# An antibody Fv against a Thomasclavelia DNA-packaging protein

The starting design was an antibody Fv set against a DNA-packaging protein from Thomasclavelia, possibly a single domain of it.

Target: MDQKNKSFYLEKIKILLDIDDTDIYDSKIEILLSGAINTLKKAGIPEIEKDSELATNYAICLALETSKLMDMDFNSDILQRLYITSVVTLRTEFTDEK

Starting design: VH: EVQLVQSGPELKKPGASVKVSCKASGYEFTDYRINWVRQAPGQGLEWMGWIKTNTGEPTYADDFKGRFVFSLDTSVSTAYLQISSLKAEDTAVYYCERRGLSSNWGQGTLVTVSS VL: DIQVTQSPSSLSASVGDRVTITCITSTDTLYNLNWYQQKPGKVPKLLISGADYRAPGVPSRFSGSGSGTDFTLTISSLQPEDVATYYCLQHYNYPRTFGQGTKVEIK

Here is the predicted structure of the unmutated complex.
Amino acid sequence: MDQKNKSFYLEKIKILLDIDDTDIYDSKIEILLSGAINTLKKAGIPEIEKDSELATNYAICLALETSKLMDMDFNSDILQRLYITSVVTLRTEFTDEK
Amino acid sequence: EVQLVQSGPELKKPGASVKVSCKASGYEFTDYRINWVRQAPGQGLEWMGWIKTNTGEPTYADDFKGRFVFSLDTSVSTAYLQISSLKAEDTAVYYCERRGLSSNWGQGTLVTVSS
Amino acid sequence: DIQVTQSPSSLSASVGDRVTITCITSTDTLYNLNWYQQKPGKVPKLLISGADYRAPGVPSRFSGSGSGTDFTLTISSLQPEDVATYYCLQHYNYPRTFGQGTKVEIK
């Protein structure tokens, strides 16, 4: 993932986890973002450009995967529901019709 | 206890400049961004932008790009808002705010611009 | 910029009434919507974060709901100390944008 996409998704993850008011977790989130990307790739979801119509769905998936890796006690039923919908949307978009 | 203490009220003429200070205490100043919010008399709240306190990098909402400058002095845990070429429509209360585990607001600084 | 429209602009209600304030955003803001209370002559105070999470120390008569573009702040039983202007704030996209405010008064 190039630096412009990384910076975009870092900020979106922070917004979704309600920590965009601080920068103290940025180094940790950047490391965990690589893990989240790999988890989603294994689930059939490729890296998605920040300008894509699917960028919001991808950001939601990255935020939840990152929160799991940070072992955060993040209590948002709404994020969890949005994750489920986003995974379905992204897997449908990238379903292999080979 | 987190506190944000702002400088006192200012009375200015059009064309002048003003610098509002916001001194933070009770936490590590460079850990949290400082937001600036404007409230014109009898009007609502308007987000002006923020400054990253670890780097000094500002972000401005579009209406505040130009005459409005955010800055810091980390040695005294203080954020600043400078407004140049003051206009009558700049008359407002200006708040600094730190969001984190809690939402903490300065007491506000009234800037009055009148001829 | 995401436009945020509150309704009503003002309301007058009796002590004990249920009060509902709505906030509509021009595009999807997911759950990234906060509610603030500003009592006359006072600084704003956070009431609700993340659409429905009550900030520490906020009375249980305040609740938030909604997601996407439609959000609601409810005061289940209006009290005299609730006379204030209430603002919503979307913080999903920058710039962050406030609603125009709802002034709540007692009859």

Numbering runs sequentially along each chain. All structures and binding outcomes were computed, not measured.

The heavy chain sat over an acidic target loop, where heavy-chain Arg33 paired with Asp23 and the nearby helical Glu11, and heavy-chain Arg99 with Asp18. Light-chain Arg96 engaged Asp20 in the same loop. The rest of the light-chain interface lay along the target's helices, with CDR-L1 against Leu16, Ile60, Ile78 and Leu82, and CDR-L3 beside Glu11, Lys12 and Thr56.

## 1. Light-chain Y92F

Predicted binding by the Y92F variant resembled that of the running best, the starting design. Removing this CDR-L3 hydroxyl exchanged a hydrogen bond to the target's Thr56 for nonpolar contact, while the backbone bond to Lys12 survived. The hydroxyl appeared dispensable, and the edit was not kept.

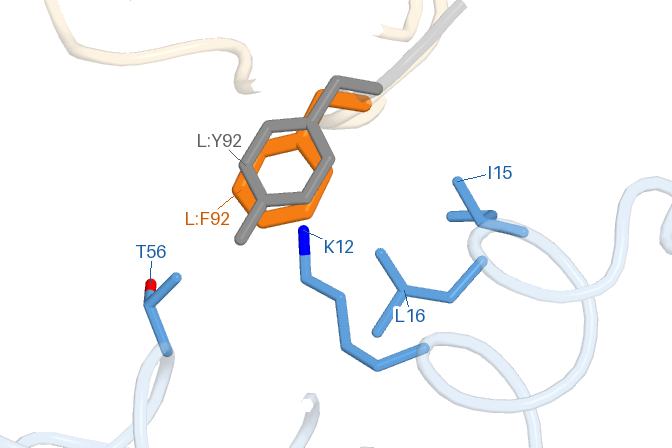
Light-chain Y92F near Lys12 and Thr56, with the old side chain gray, the new one orange and target residues blue. Only one of the repeated predictions is pictured each time, with dashes for its possible hydrogen bonds; the discussion ignores those that don't recur across predictions.

## 2. Light-chain Y31D

Swapped into the running best, Y31D was predicted to impair binding. In CDR-L1, tyrosine had hydrogen-bonded to the target's Leu16 backbone and nestled among Leu16, Ile78, Leu79 and Leu82. Aspartate reached only Ile78, and neighboring bonds to Ile15 and Thr56 disappeared. A short, charged group probably left this hydrophobic patch poorly filled.

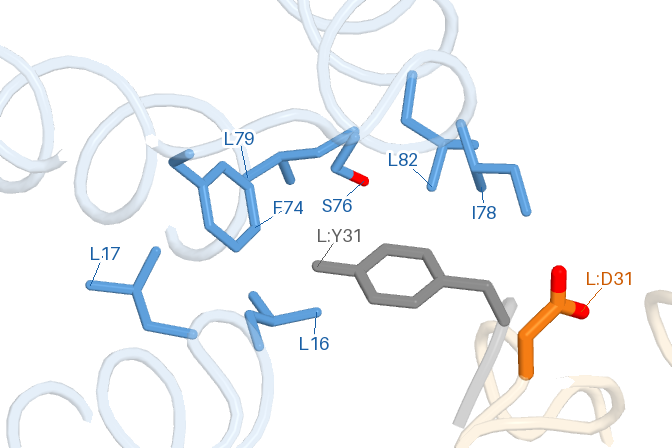
Light-chain Y31D with target Leu16, Ile78, Leu79 and Leu82.

## 3. Light-chain D52I

For D52I, the computed verdict was neutral. The CDR-L2 aspartate had only grazed the target's Ile78, whereas isoleucine rested against it, and light-chain Tyr53 gained contact with Asn75 and Ile78. Light-chain Tyr31 lost Leu79, perhaps offsetting the better nonpolar match. The starting design stayed.

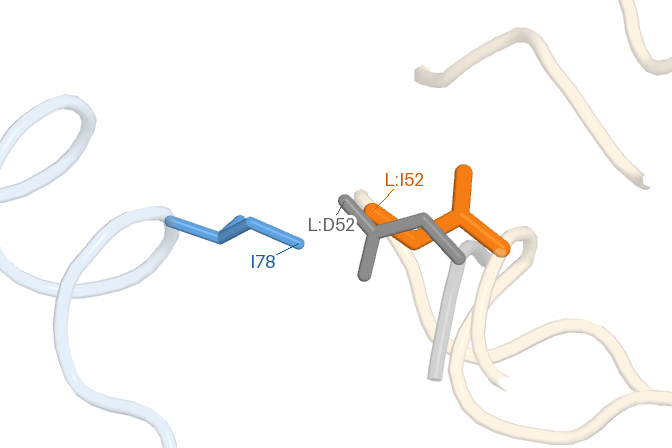
Light-chain D52I beside target Ile78.

## 4. Light-chain R96N

With R96N, the binder was predicted to be on par with the running best. Asparagine gave up the CDR-L3 salt bridge to the target's Asp20 and found no lasting partner. Heavy-chain Arg99 also lost its bridge to Asp18, and light-chain Tyr94 its bond to Asp20. The contacts did not explain why these losses were tolerated.

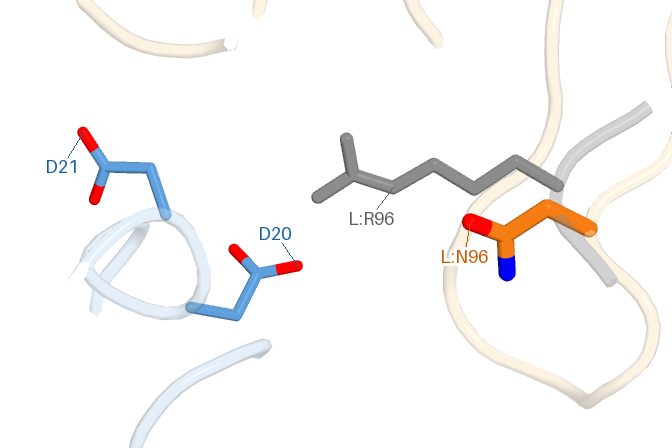
Light-chain R96N near target Asp20 and Asp21.

## 5. Heavy-chain D31Y/R99N

The D31Y/R99N pair weakened predicted binding. In CDR-H1, tyrosine preserved the aspartate's backbone bond to the target's Thr22 and its contact with Ile24. In CDR-H3, asparagine lay against Asp21 in place of arginine's salt bridge to Asp18. Losing a positive charge beside an acidic loop could have mattered, but this variant could not separate the edits.

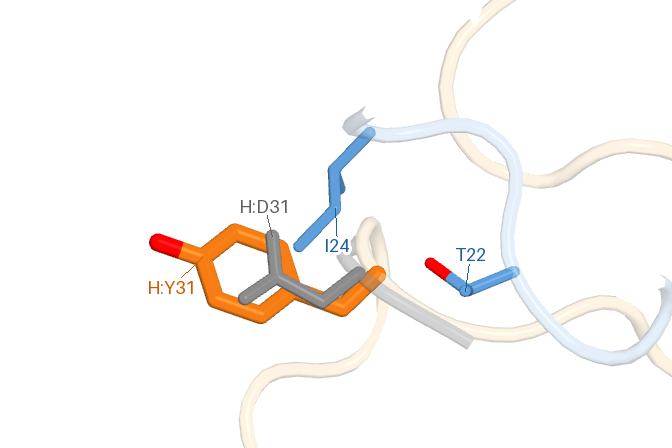
Heavy-chain D31Y with target Thr22 and Ile24.

## 6. Heavy-chain Y32I/R99Q

The complex bearing Y32I/R99Q was modelled as looser than the running best. The CDR-H1 tyrosine had covered the target's Asp21 and Thr22, which isoleucine only skimmed. Glutamine lost the Asp18 salt bridge and scarcely reached Asp21. Reduced coverage, lost charge or both may have been responsible.

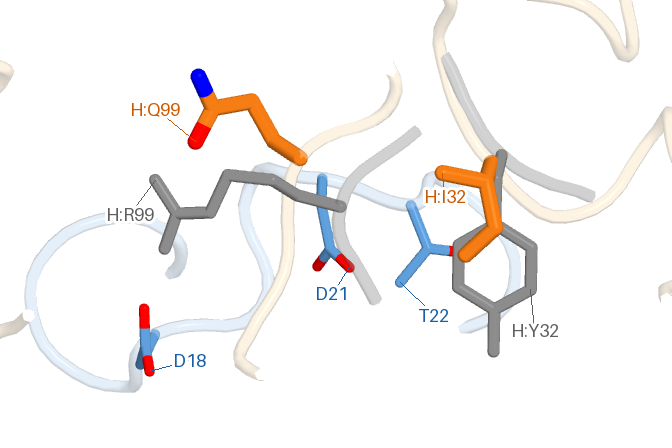
Heavy-chain Y32I/R99Q with target Asp18, Asp21 and Thr22.

## 7. Heavy-chain D31Y

Predicted binding by the D31Y variant trailed that of the running best. Tyrosine again kept the contacts with the target's Thr22 and Ile24, while heavy-chain Arg33 lost its packing against Asp21. That loss had been tolerated with light-chain R96N, so the contacts offered no clear cause. D31Y alone could, however, account for the decline of D31Y/R99N.

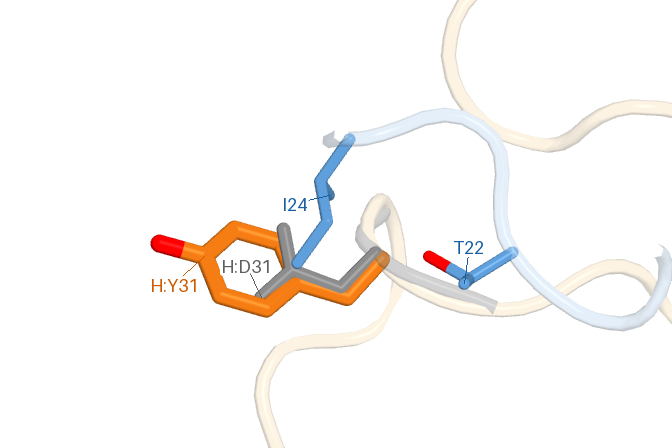
Heavy-chain D31Y beside target Thr22 and Ile24.

## 8. Light-chain Y31K

Placed in the running best, Y31K lowered computed binding. Like aspartate, lysine retained only the target's Ile78 and lost the Leu16 backbone bond, while light-chain Asn32 let go of Ile15. With both charges faring poorly, the missing aromatic ring and hydroxyl seemed the likelier cause.

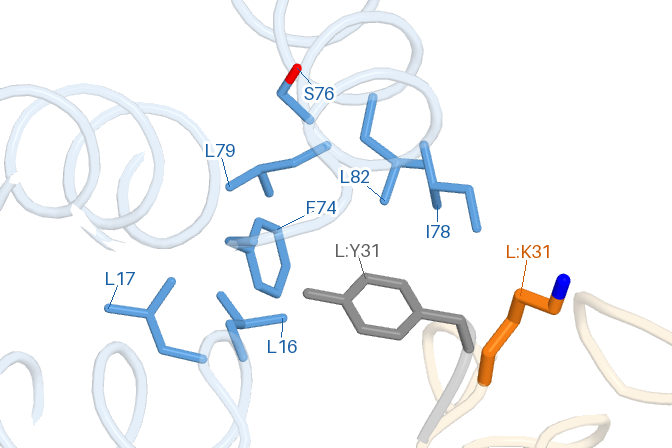
Light-chain Y31K with target Leu16, Ile78, Leu79 and Leu82.

## 9. Heavy-chain G100N

For G100N, the predicted verdict was neutral. The CDR-H3 glycine had just brushed the target's Asp21, and asparagine made no persistent contact. The position apparently had room for a side chain, though this one added nothing. The starting design remained the running best.

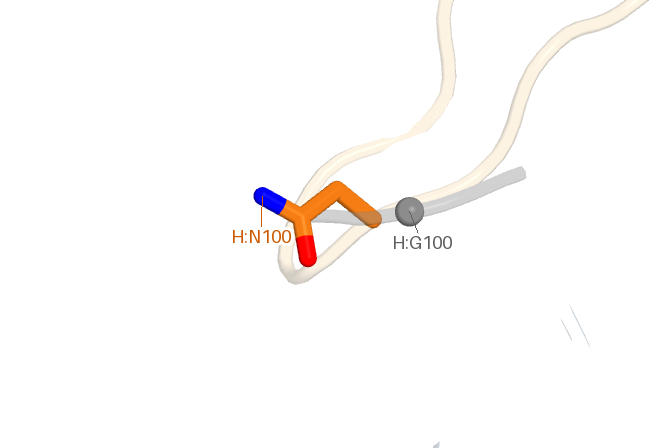
Heavy-chain G100N, with no target residue close enough to be drawn.

## 10. Heavy-chain G100Y

With G100Y, the design was predicted to be a better binder than the running best. Where glycine had offered almost nothing, tyrosine lay against the target's Ile19 and Thr22 and hydrogen-bonded to Tyr25. Heavy-chain Asn35 and Trp50 also engaged Asp21, although light-chain Leu30 lost Leu82. The long aromatic side chain probably spanned a gap that asparagine could not. The edit was carried forward.

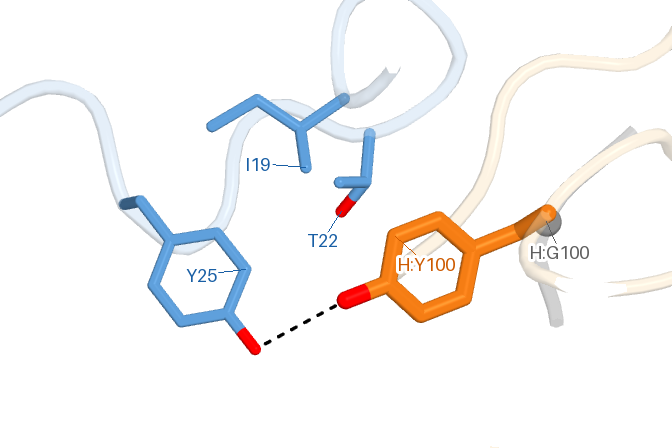
Heavy-chain G100Y with target Ile19, Thr22 and Tyr25.

## 11. Light-chain N32V

The N32V edit improved predicted binding. The CDR-L1 asparagine had hydrogen-bonded to the backbone of the target's Ile15; valine made nonpolar contact with that residue, and light-chain His91 gained a bond to Asp20. A small hydrophobic group plausibly suited the isoleucine better than an amide did. N32V joined heavy-chain G100Y in the running best.

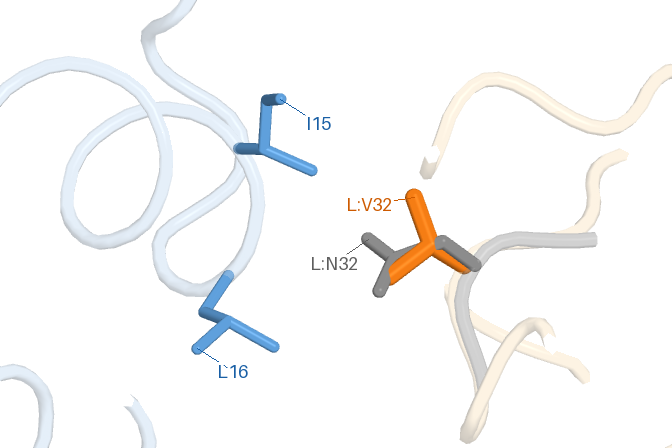
Light-chain N32V beside target Ile15 and Leu16.

## 12. Light-chain N93W

The complex bearing N93W was predicted to be about as tight as the running best. The CDR-L3 asparagine's hydrogen bond to the target's Lys12 gave way to glancing contact with Lys12 and Thr56. Neither that bond nor added bulk seemed to count for much, and the edit was set aside.

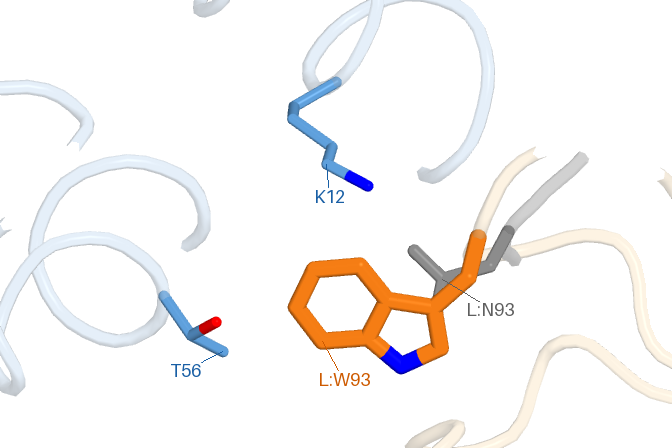
Light-chain N93W near target Lys12 and Thr56.

## 13. Light-chain H91R/Y94L

Computed binding by the H91R/Y94L variant resembled that of the running best. In CDR-L3, arginine replaced histidine's hydrogen bond to the target's Asp20 with salt bridges to Asp18 and Asp20, and bonded to the Ile15 backbone. Leucine surrendered tyrosine's contacts with Glu11 and Asp20. Gain and loss may have cancelled, but neither edit was tested alone or kept.

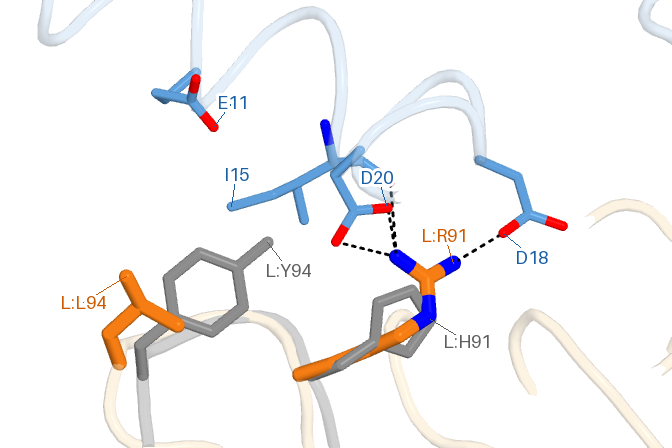
Light-chain H91R/Y94L with target Glu11, Ile15, Asp18 and Asp20.

## 14. Light-chain Y92F

Swapped into the updated running best, Y92F left predicted binding essentially unchanged. Phenylalanine kept the backbone bond to the target's Lys12, lay against Lys12 and Leu16 as tyrosine had, and added contact with Thr56. The hydroxyl again looked optional, and tyrosine stayed.

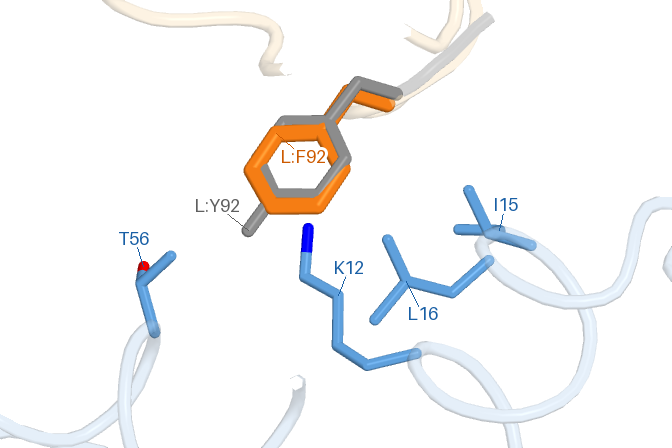
Light-chain Y92F with target Lys12, Leu16 and Thr56.

## 15. Heavy-chain D31Y with light-chain Y31N

For D31Y/Y31N, the computed verdict was strongly unfavorable. The new heavy-chain tyrosine held the target's Thr22 and Ile24 as before, but the light-chain asparagine kept only Ile78 from the hydrophobic patch and lost the Leu16 backbone bond. Heavy-chain Asn35 and Tyr100 also lost their bonds to Asp21 and Tyr25. Both positions had been sensitive on their own, so both edits may have contributed.

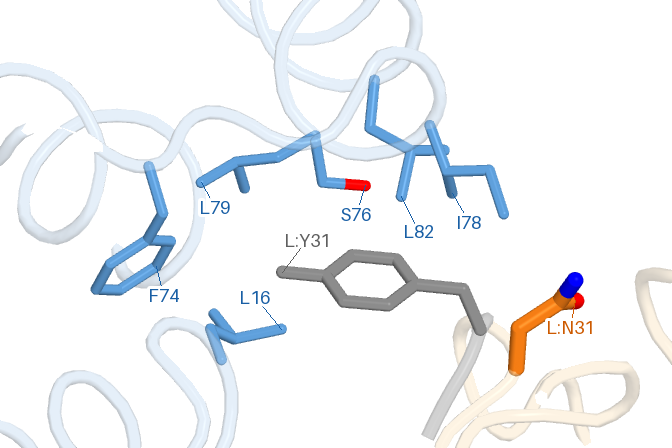
Light-chain Y31N with target Leu16, Ile78, Leu79 and Leu82.

## 16. Light-chain D52I/Y53N

With D52I/Y53N, the design was expected to bind better than the running best. Isoleucine settled against the target's Asn75 and Ile78, extending the aspartate's faint contact. Asparagine, replacing a tyrosine with no stable partner, met Phe74 and hydrogen-bonded to Asn75. Light-chain Tyr31 also reached both of these loop residues, and the light-chain Gly50 backbone bonded to Asn75.

D52I alone had been neutral in the starting design, suggesting that the gain needed Y53N or the edits adopted since. Both CDR-L2 edits were carried forward.

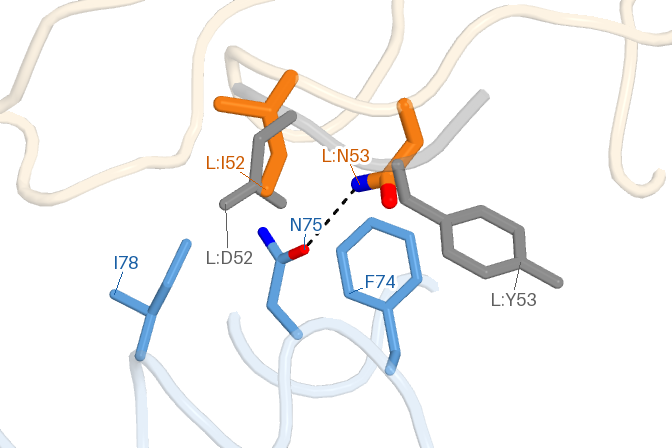
Light-chain D52I/Y53N with target Phe74, Asn75 and Ile78.

## 17. Light-chain Y92H

The Y92H edit did not appreciably move predicted binding. Histidine kept the backbone bond to the target's Lys12 but lost tyrosine's side-chain contacts with Lys12, Leu16 and Thr56. That backbone bond, shared by every residue tried here, may have been what mattered. The edit was not adopted.

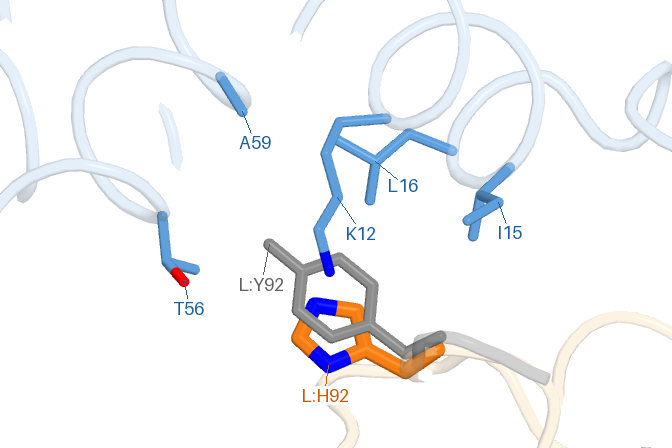
Light-chain Y92H with target Lys12, Leu16 and Thr56.

## What the predictions favored

The best design combined heavy-chain G100Y with light-chain N32V/D52I/Y53N. It was predicted to bind far better than the start, through a confidently modelled interface.

Final design: VH: EVQLVQSGPELKKPGASVKVSCKASGYEFTDYRINWVRQAPGQGLEWMGWIKTNTGEPTYADDFKGRFVFSLDTSVSTAYLQISSLKAEDTAVYYCERRYLSSNWGQGTLVTVSS VL: DIQVTQSPSSLSASVGDRVTITCITSTDTLYVLNWYQQKPGKVPKLLISGAINRAPGVPSRFSGSGSGTDFTLTISSLQPEDVATYYCLQHYNYPRTFGQGTKVEIK

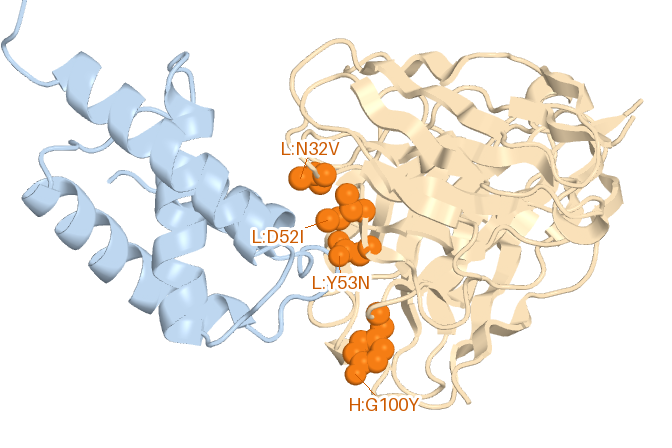
The final complex, with the target pale blue, the binder pale orange and side chains that differ from the start as orange spheres.

On the target's helices, the predictions favored tyrosine at light-chain 31 to fill the patch of Leu16, Ile78, Leu79 and Leu82, and a small hydrophobic residue at light-chain 32 against Ile15. Around Phe74, Asn75 and Ile78, they favored nonpolar isoleucine and hydrogen-bonding asparagine together at light-chain 52 and 53.

Beside the acidic loop, tyrosine was preferred at heavy-chain 100, although its direct contacts were not evident in the final model. Heavy-chain Arg33 and Arg99 and light-chain Arg96 supplied complementary charge, but Arg33 was never varied, Arg99 changed only alongside other edits, and Arg96 was replaceable. Light-chain 92 and 93 also tolerated change.

The predictions argued against tyrosine at heavy-chain 31, the heavy-chain Y32I/R99Q pair, and charged or small polar replacements for light-chain Tyr31.